Antibody Fv replacements against Listeria grayi FliJ

The binder, an antibody Fv, covered a helical surface of the flagellar protein FliJ from Listeria grayi. That surface ran from small and acidic residues at one end to lysine and arginines at the other.

Target sequence: MEQLEVINCGLGDLAEKQDHVTKAYRRNENTRAALEEHNFQRERLFQELKETFQTGEMSVSLDELNFETRRYGQQLREKLLESEQQLKKRRRTLEEQEEELYRKRRKAAEEAR

Starting design: VH: EVQLQESGPSLVKPSQTLSLTCSVTGDSITKDEWSWIRKFPGNKLEYMGYIDDEGGAGYHPSLKSRISITRDTSKNQYYLQLNSVTTEDTATYYCASDNLPVWGAGTTVTVSS VL: DIVLTQSPATLSVTPGDSVSLSCRASQSIRYRLHWYQQKSHESPRLLIKYVFKLVSGIPSRFSGSGSGTDFTLSINSVETEDFGMYFCQQIFQEPPTFGGGTKLEIK

All structures and binding outcomes here were computed, not measured. Residues were numbered sequentially along each chain, not by an antibody scheme. Each candidate was made from, and compared with, the best design so far, called the template.

1. Light-chain I91->S replaced a CDR-L3 isoleucine that only grazed target D19. Predicted binding was essentially unchanged, and the template stayed. The serine hydrogen-bonded to D19, but heavy-chain D53 lost its salt bridge to target R27, perhaps cancelling the gain.

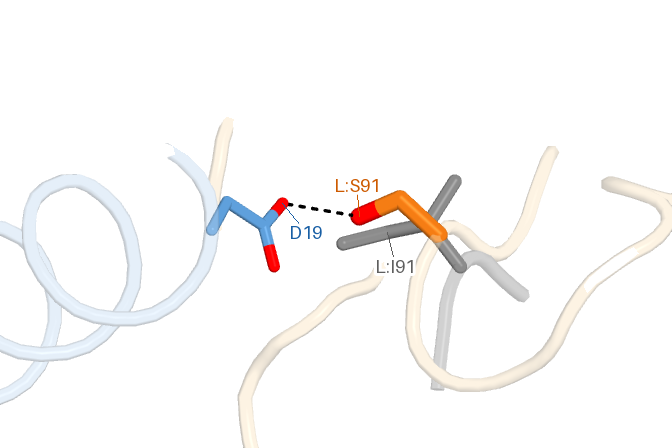
Light-chain I91->S beside target D19, with the old side chain gray, the new one orange and target residues blue. Only one of the repeated predictions is pictured each time, with dashes for its possible hydrogen bonds; the text follows the consensus of the predictions, so the two can differ.

2. Light-chain Y31->F/Y50->H/K53->R changed three contacts. Y31 had rested on target L11, Y50 had covered target G12, A15, E16 and D19 and hydrogen-bonded to the last, and K53 had paired with target D13 and E16. The candidate was predicted to bind more weakly and was dropped. F31 shifted to target E98 and Y102, H50 kept only A15 of its patch while gaining a backbone hydrogen bond with target Y102, and R53 made neither salt bridge. Poorer coverage of the acidic stretch probably contributed.

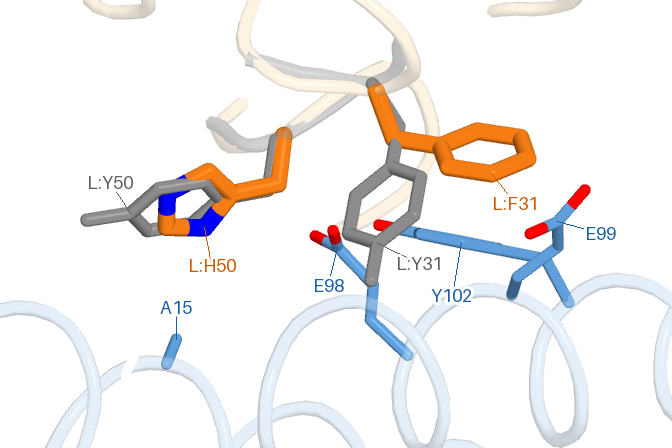
Light-chain Y31->F/Y50->H with target A15, E98, E99 and Y102, the old binder laid onto the new pose.

3. Heavy-chain Y50->W/D98->L came with light-chain K53->R. The tyrosine had hydrogen-bonded to target R26 and N30, the aspartate had paired with target K23, and the lysine with target D13 and E16. The set was computed to be strongly unfavorable and was discarded. No reliable pose emerged, so contacts could not explain the result.

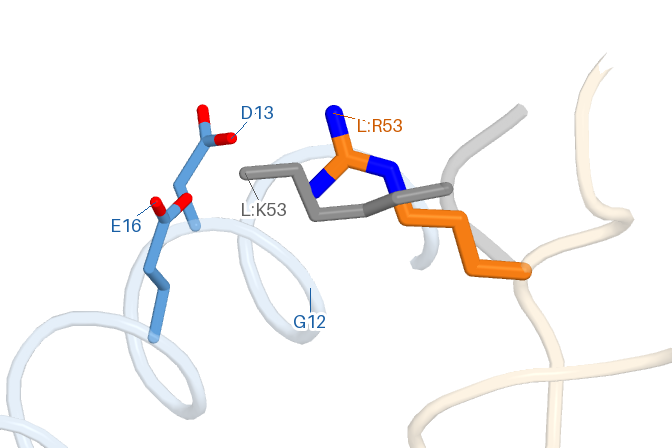
Light-chain K53->R with target G12, D13 and E16.

4. Heavy-chain E33->T, at a salt bridge partner of target R26 and R27, joined light-chain Y31->W/Y50->F, at the rings on target L11 and the G12-to-D19 patch. Predicted binding held level, leaving the template in place. T33 lost both bridges, W31 also reached target E98 and Y102, and F50 covered its patch without the hydrogen bond. Broader packing may have offset the polar losses.

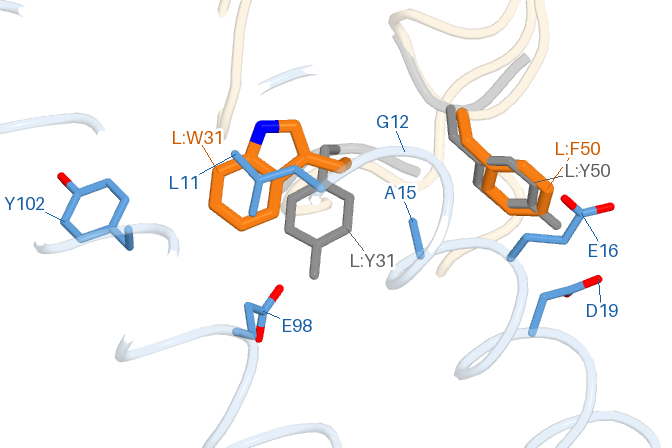
Light-chain Y31->W/Y50->F with target L11, G12, A15, E16, D19, E98 and Y102.

5. Heavy-chain D53->E lengthened a CDR-H2 acid that paired with target R27. This candidate was predicted to bind more tightly and became the template. E53 kept the bridge and, along with heavy-chain E54, now lay against R27. The extra methylene probably allowed closer packing, outweighing lost links from heavy-chain E33 to R27 and from E54 to target T31.

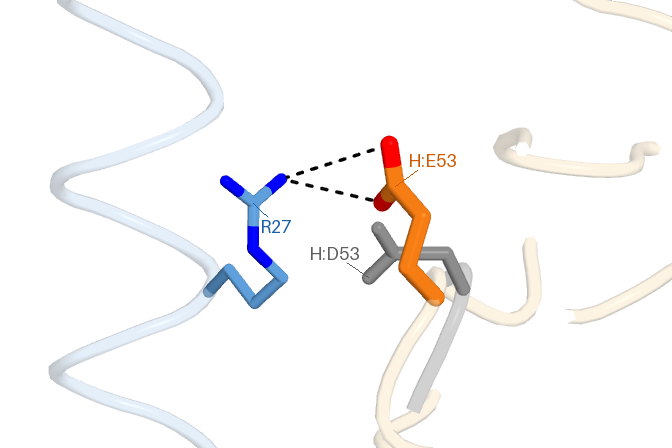
Heavy-chain D53->E with target R27.

6. Heavy-chain E54->N accompanied light-chain Y31->F/R32->H. E54 had leaned on target R27 and Y31 on target L11 and Y102, while R32 had touched target A15, hydrogen-bonded to Q18 and paired with D19. Computed to be favorable, all three replacements were carried forward. N54 added a hydrogen bond to target T31, F31 kept its packing, and H32 hydrogen-bonded to the backbone of target A15. Shorter polar groups may have fitted better, though no replacement was tested alone.

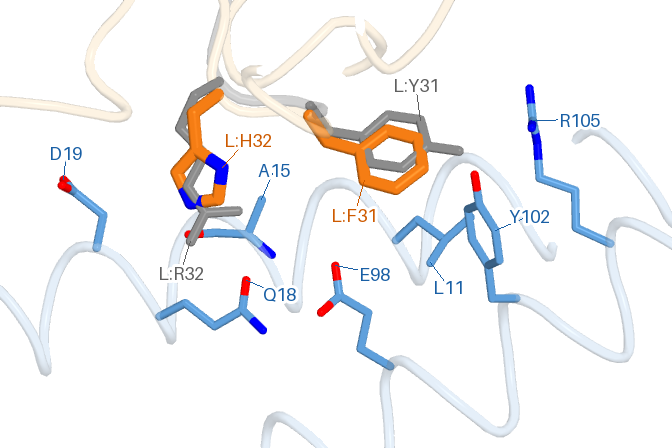
Light-chain Y31->F/R32->H with target L11, A15, Q18, D19, E98, Y102 and R105.

7. Light-chain R30->G/F52->V/I91->S shrank an arginine paired with target E98, a ring on target N8 and an isoleucine against target D19. The resulting Fv was predicted to bind more tightly and took over as the template. G30 and V52 made only faint contact, but S91 hydrogen-bonded to D19, light-chain F31 spread onto target N8 and G12, and light-chain H32 bonded to target Q18. Removing bulk plausibly let these neighbors settle against the helix.

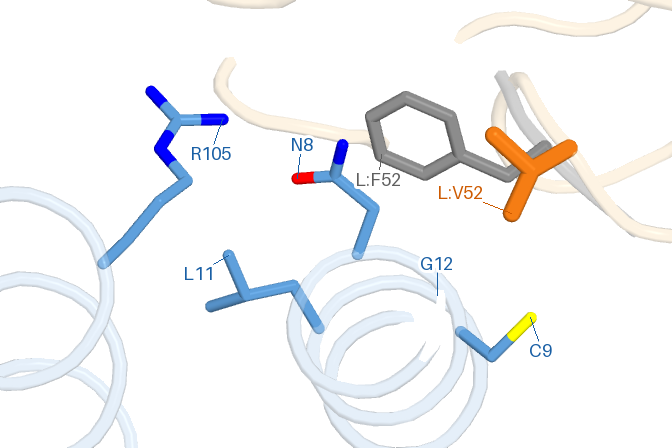
Light-chain F52->V with target N8, C9, L11, G12 and R105.

8. Heavy-chain N54->E was combined with light-chain F31->Y/E94->M. N54 had contacted target R27 and T31, F31 had covered target N8, L11, G12 and Y102, and E94 had paired with target R26. The computed effect was neutral, and nothing was kept. Y31 gained hydrogen bonds to target N8 and R105, possibly balancing the lost T31 bond and R26 bridge.

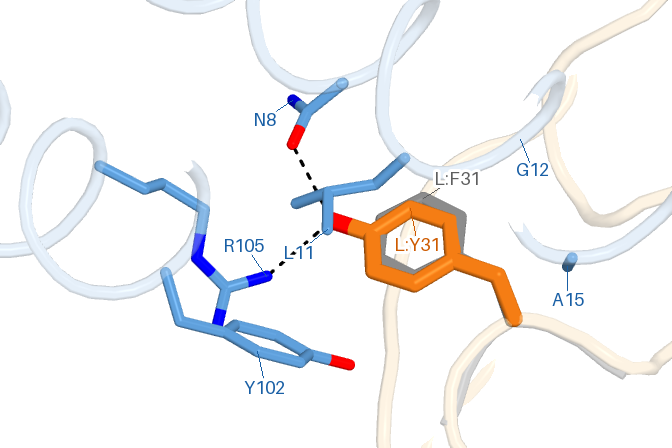
Light-chain F31->Y with target N8, L11, G12, A15, Y102 and R105.

9. Heavy-chain Y50->D/A57->T came with light-chain G30->D. Y50 had lain against target R26 and bonded to it and N30, whereas A57 and G30 had merely brushed target N30 and Y102, respectively. Predicted to bind more weakly, the candidate was set aside. D50 formed a salt bridge with R26 and T57 a backbone hydrogen bond with N30. These apparently could not make up for losing the ring and placing D30 near the like charge of target E98.

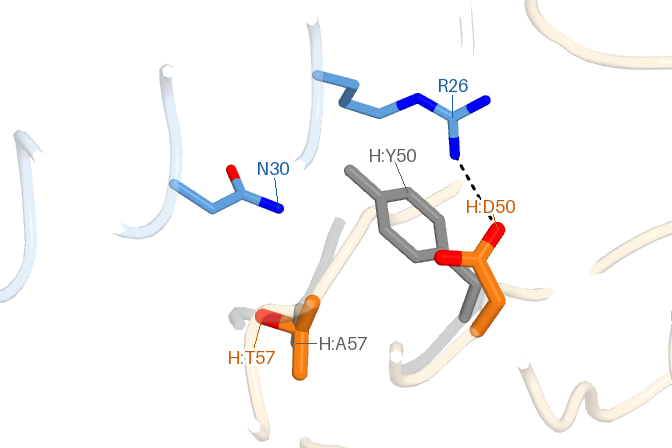
Heavy-chain Y50->D/A57->T with target R26 and N30.

10. Heavy-chain D52->E joined light-chain Y50->W/S91->D. D52 had touched target R27 and hydrogen-bonded to target N30, and both light-chain residues had bonded to target D19. The combination was computed to be unfavorable and was not retained. E52 gained a bridge to target R26 and W50 still covered its patch, but both D19 bonds vanished. D91 sat close to D19, so repulsion was a likely contributor.

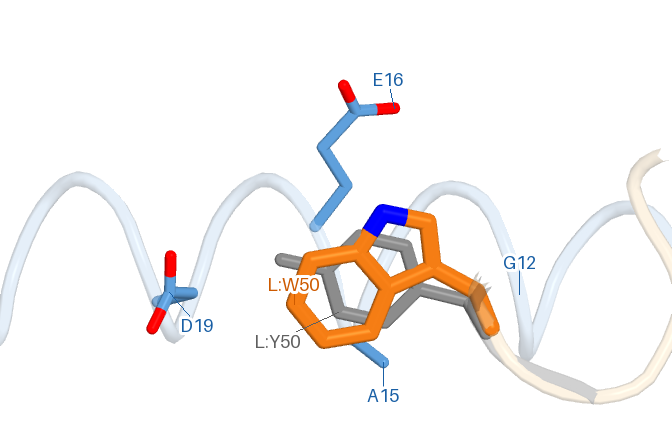
Light-chain Y50->W with target G12, A15, E16 and D19.

11. Heavy-chain Y50->F and light-chain G30->A/Y50->F replaced tyrosines bonded to target R26 and N30 and to target D19, respectively, and a glycine near target Y102. Predicted binding hardly moved, so the template stood. Both rings kept their packing without those hydrogen bonds, and A30 made little contact. This suggested that the rings mattered more than their hydroxyls.

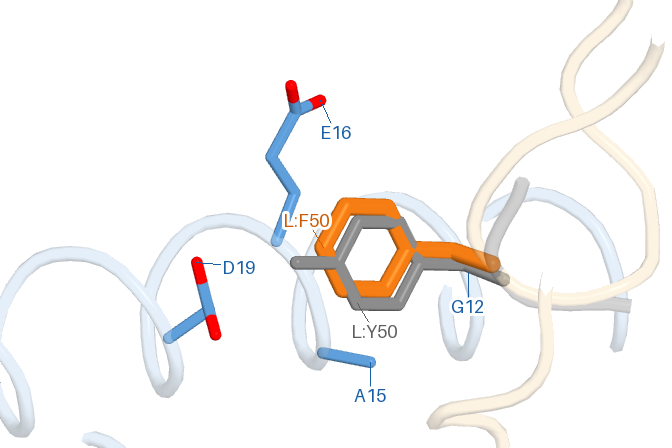
Light-chain Y50->F with target G12, A15, E16 and D19.

12. Heavy-chain E33->Q/E53->K replaced acids paired with target R26 and R27, while light-chain F31->Y altered the ring on target L11 and Y102. The candidate was predicted to bind about as well and was not adopted. Q33 lost steady contact, K53 lay against R27 despite their like charges, and Y31 again bonded to target N8 and R105. Those bonds may have compensated, or reach may have mattered more than charge at heavy-chain position 53.

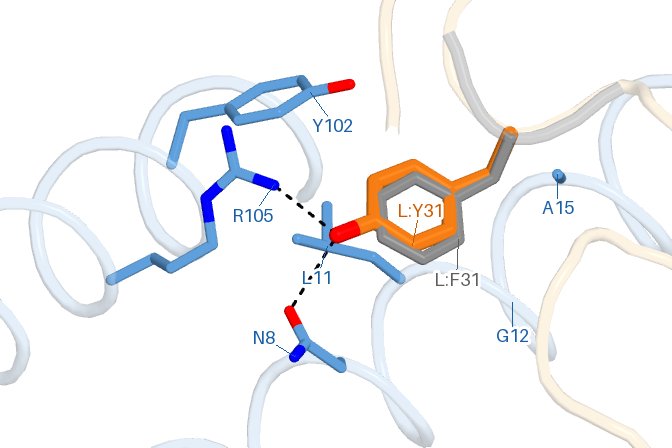
Light-chain F31->Y among target N8, L11, G12, A15, Y102 and R105.

13. Heavy-chain D52->G/D98->V accompanied light-chain V52->T. D52 had engaged target R27 and N30, D98 had paired with target K23, and V52 had skimmed target N8 and C9. The replacements were computed to be unfavorable and were dropped. G52 and T52 had no lasting contact, and V98 scarcely reached K23. A new hydrogen bond from heavy-chain N99 to K23 seemingly did not replace what the aspartates had supplied.

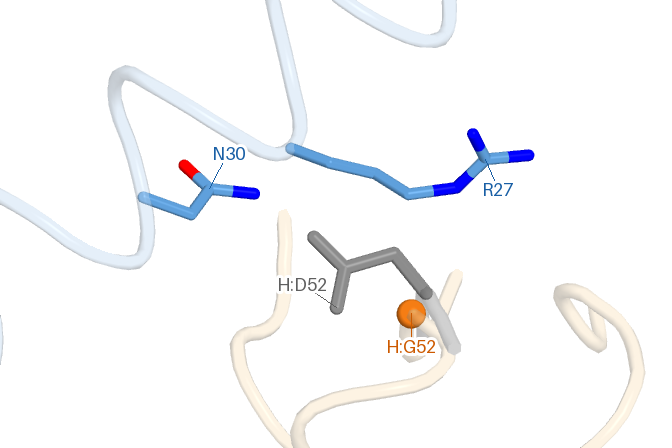
Heavy-chain D52->G with target R27 and N30.

14. Heavy-chain Y50->V/G56->A and light-chain G30->N changed the ring on target R26 and glycines lightly touching target N30 and Y102. The template stayed, as this Fv was predicted to bind more weakly. A56 met target N30 and the new asparagine bonded to target E98, but V50 lost steady contact and heavy-chain D52 lost its hydrogen bond. Valine was probably too short to support R26.

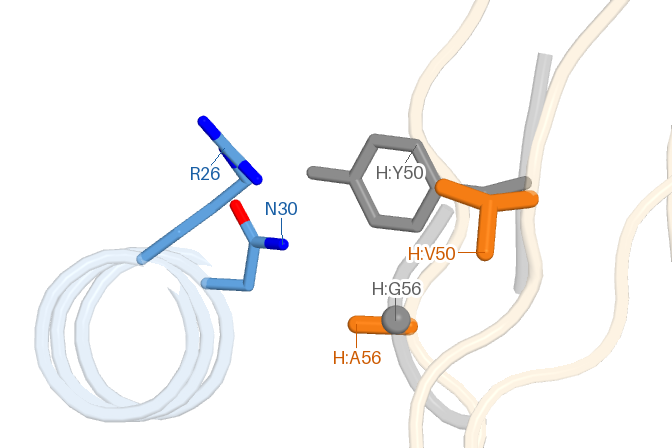
Heavy-chain Y50->V/G56->A with target R26 and N30.

15. Heavy-chain D52->Y came with light-chain F31->P/Y50->I. The aspartate had contacted target R27 and N30, and the two rings had covered the target helix from N8 to D19. Computed to be strongly unfavorable, the set was rejected. The pose was too uncertain to interpret, though losing two rings while adding bulk near R27 could have spoiled the fit.

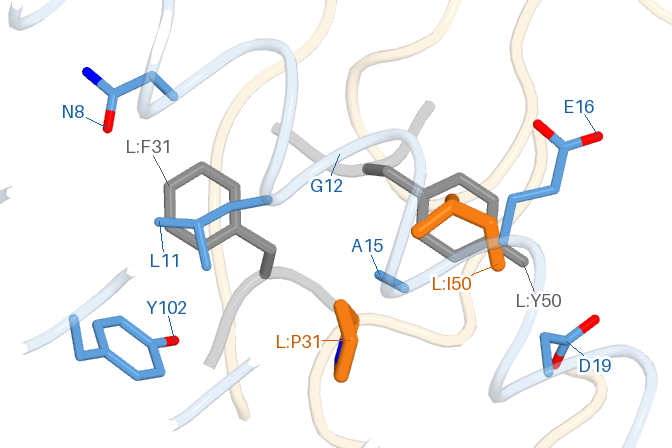
Light-chain F31->P/Y50->I with target N8, L11, G12, A15, E16, D19 and Y102.

Candidate 7 was the best design overall and was predicted to bind far more tightly than the start, with a confidently modelled interface. It carried heavy-chain D53->E/E54->N and light-chain R30->G/Y31->F/R32->H/F52->V/I91->S.

Final design: VH: EVQLQESGPSLVKPSQTLSLTCSVTGDSITKDEWSWIRKFPGNKLEYMGYIDENGGAGYHPSLKSRISITRDTSKNQYYLQLNSVTTEDTATYYCASDNLPVWGAGTTVTVSS VL: DIVLTQSPATLSVTPGDSVSLSCRASQSIGFHLHWYQQKSHESPRLLIKYVVKLVSGIPSRFSGSGSGTDFTLSINSVETEDFGMYFCQQSFQEPPTFGGGTKLEIK

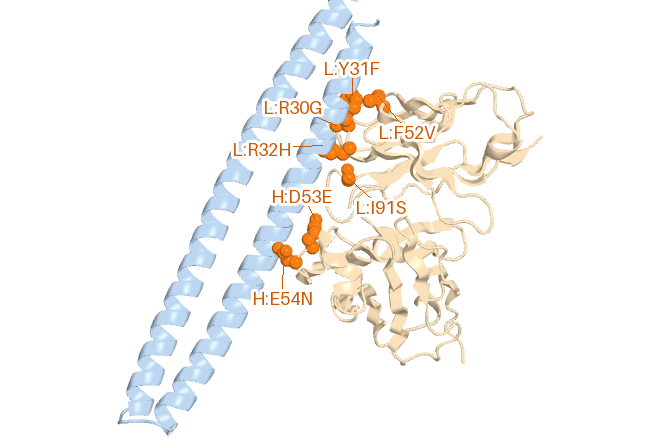
The final complex, with the target pale blue, the binder pale orange and side chains that differ from the start as orange spheres.

The predictions favored aromatic rings along the helix: tyrosine or phenylalanine at heavy-chain 50 against target R26, at light-chain 50 over target G12 to D19, and at light-chain 31 against target L11 and Y102. At the basic end, they favored heavy-chain D52, a long side chain such as E53, and N54 around target R27, N30 and T31, with heavy-chain D98 facing target K23. At the acidic end, the preferred design set light-chain K49 and K53 against target E16, with K53 also reaching D13, and compact, polar light-chain H32 and S91 against target D19. Light-chain 30 and 52 were small.

The features to avoid, all inferred from combined replacements, were non-aromatic residues at the ring positions, acids beside target D19 or E98, hydrophobic residues at heavy-chain 98, substitutes for heavy-chain D52, and arginine at light-chain 53.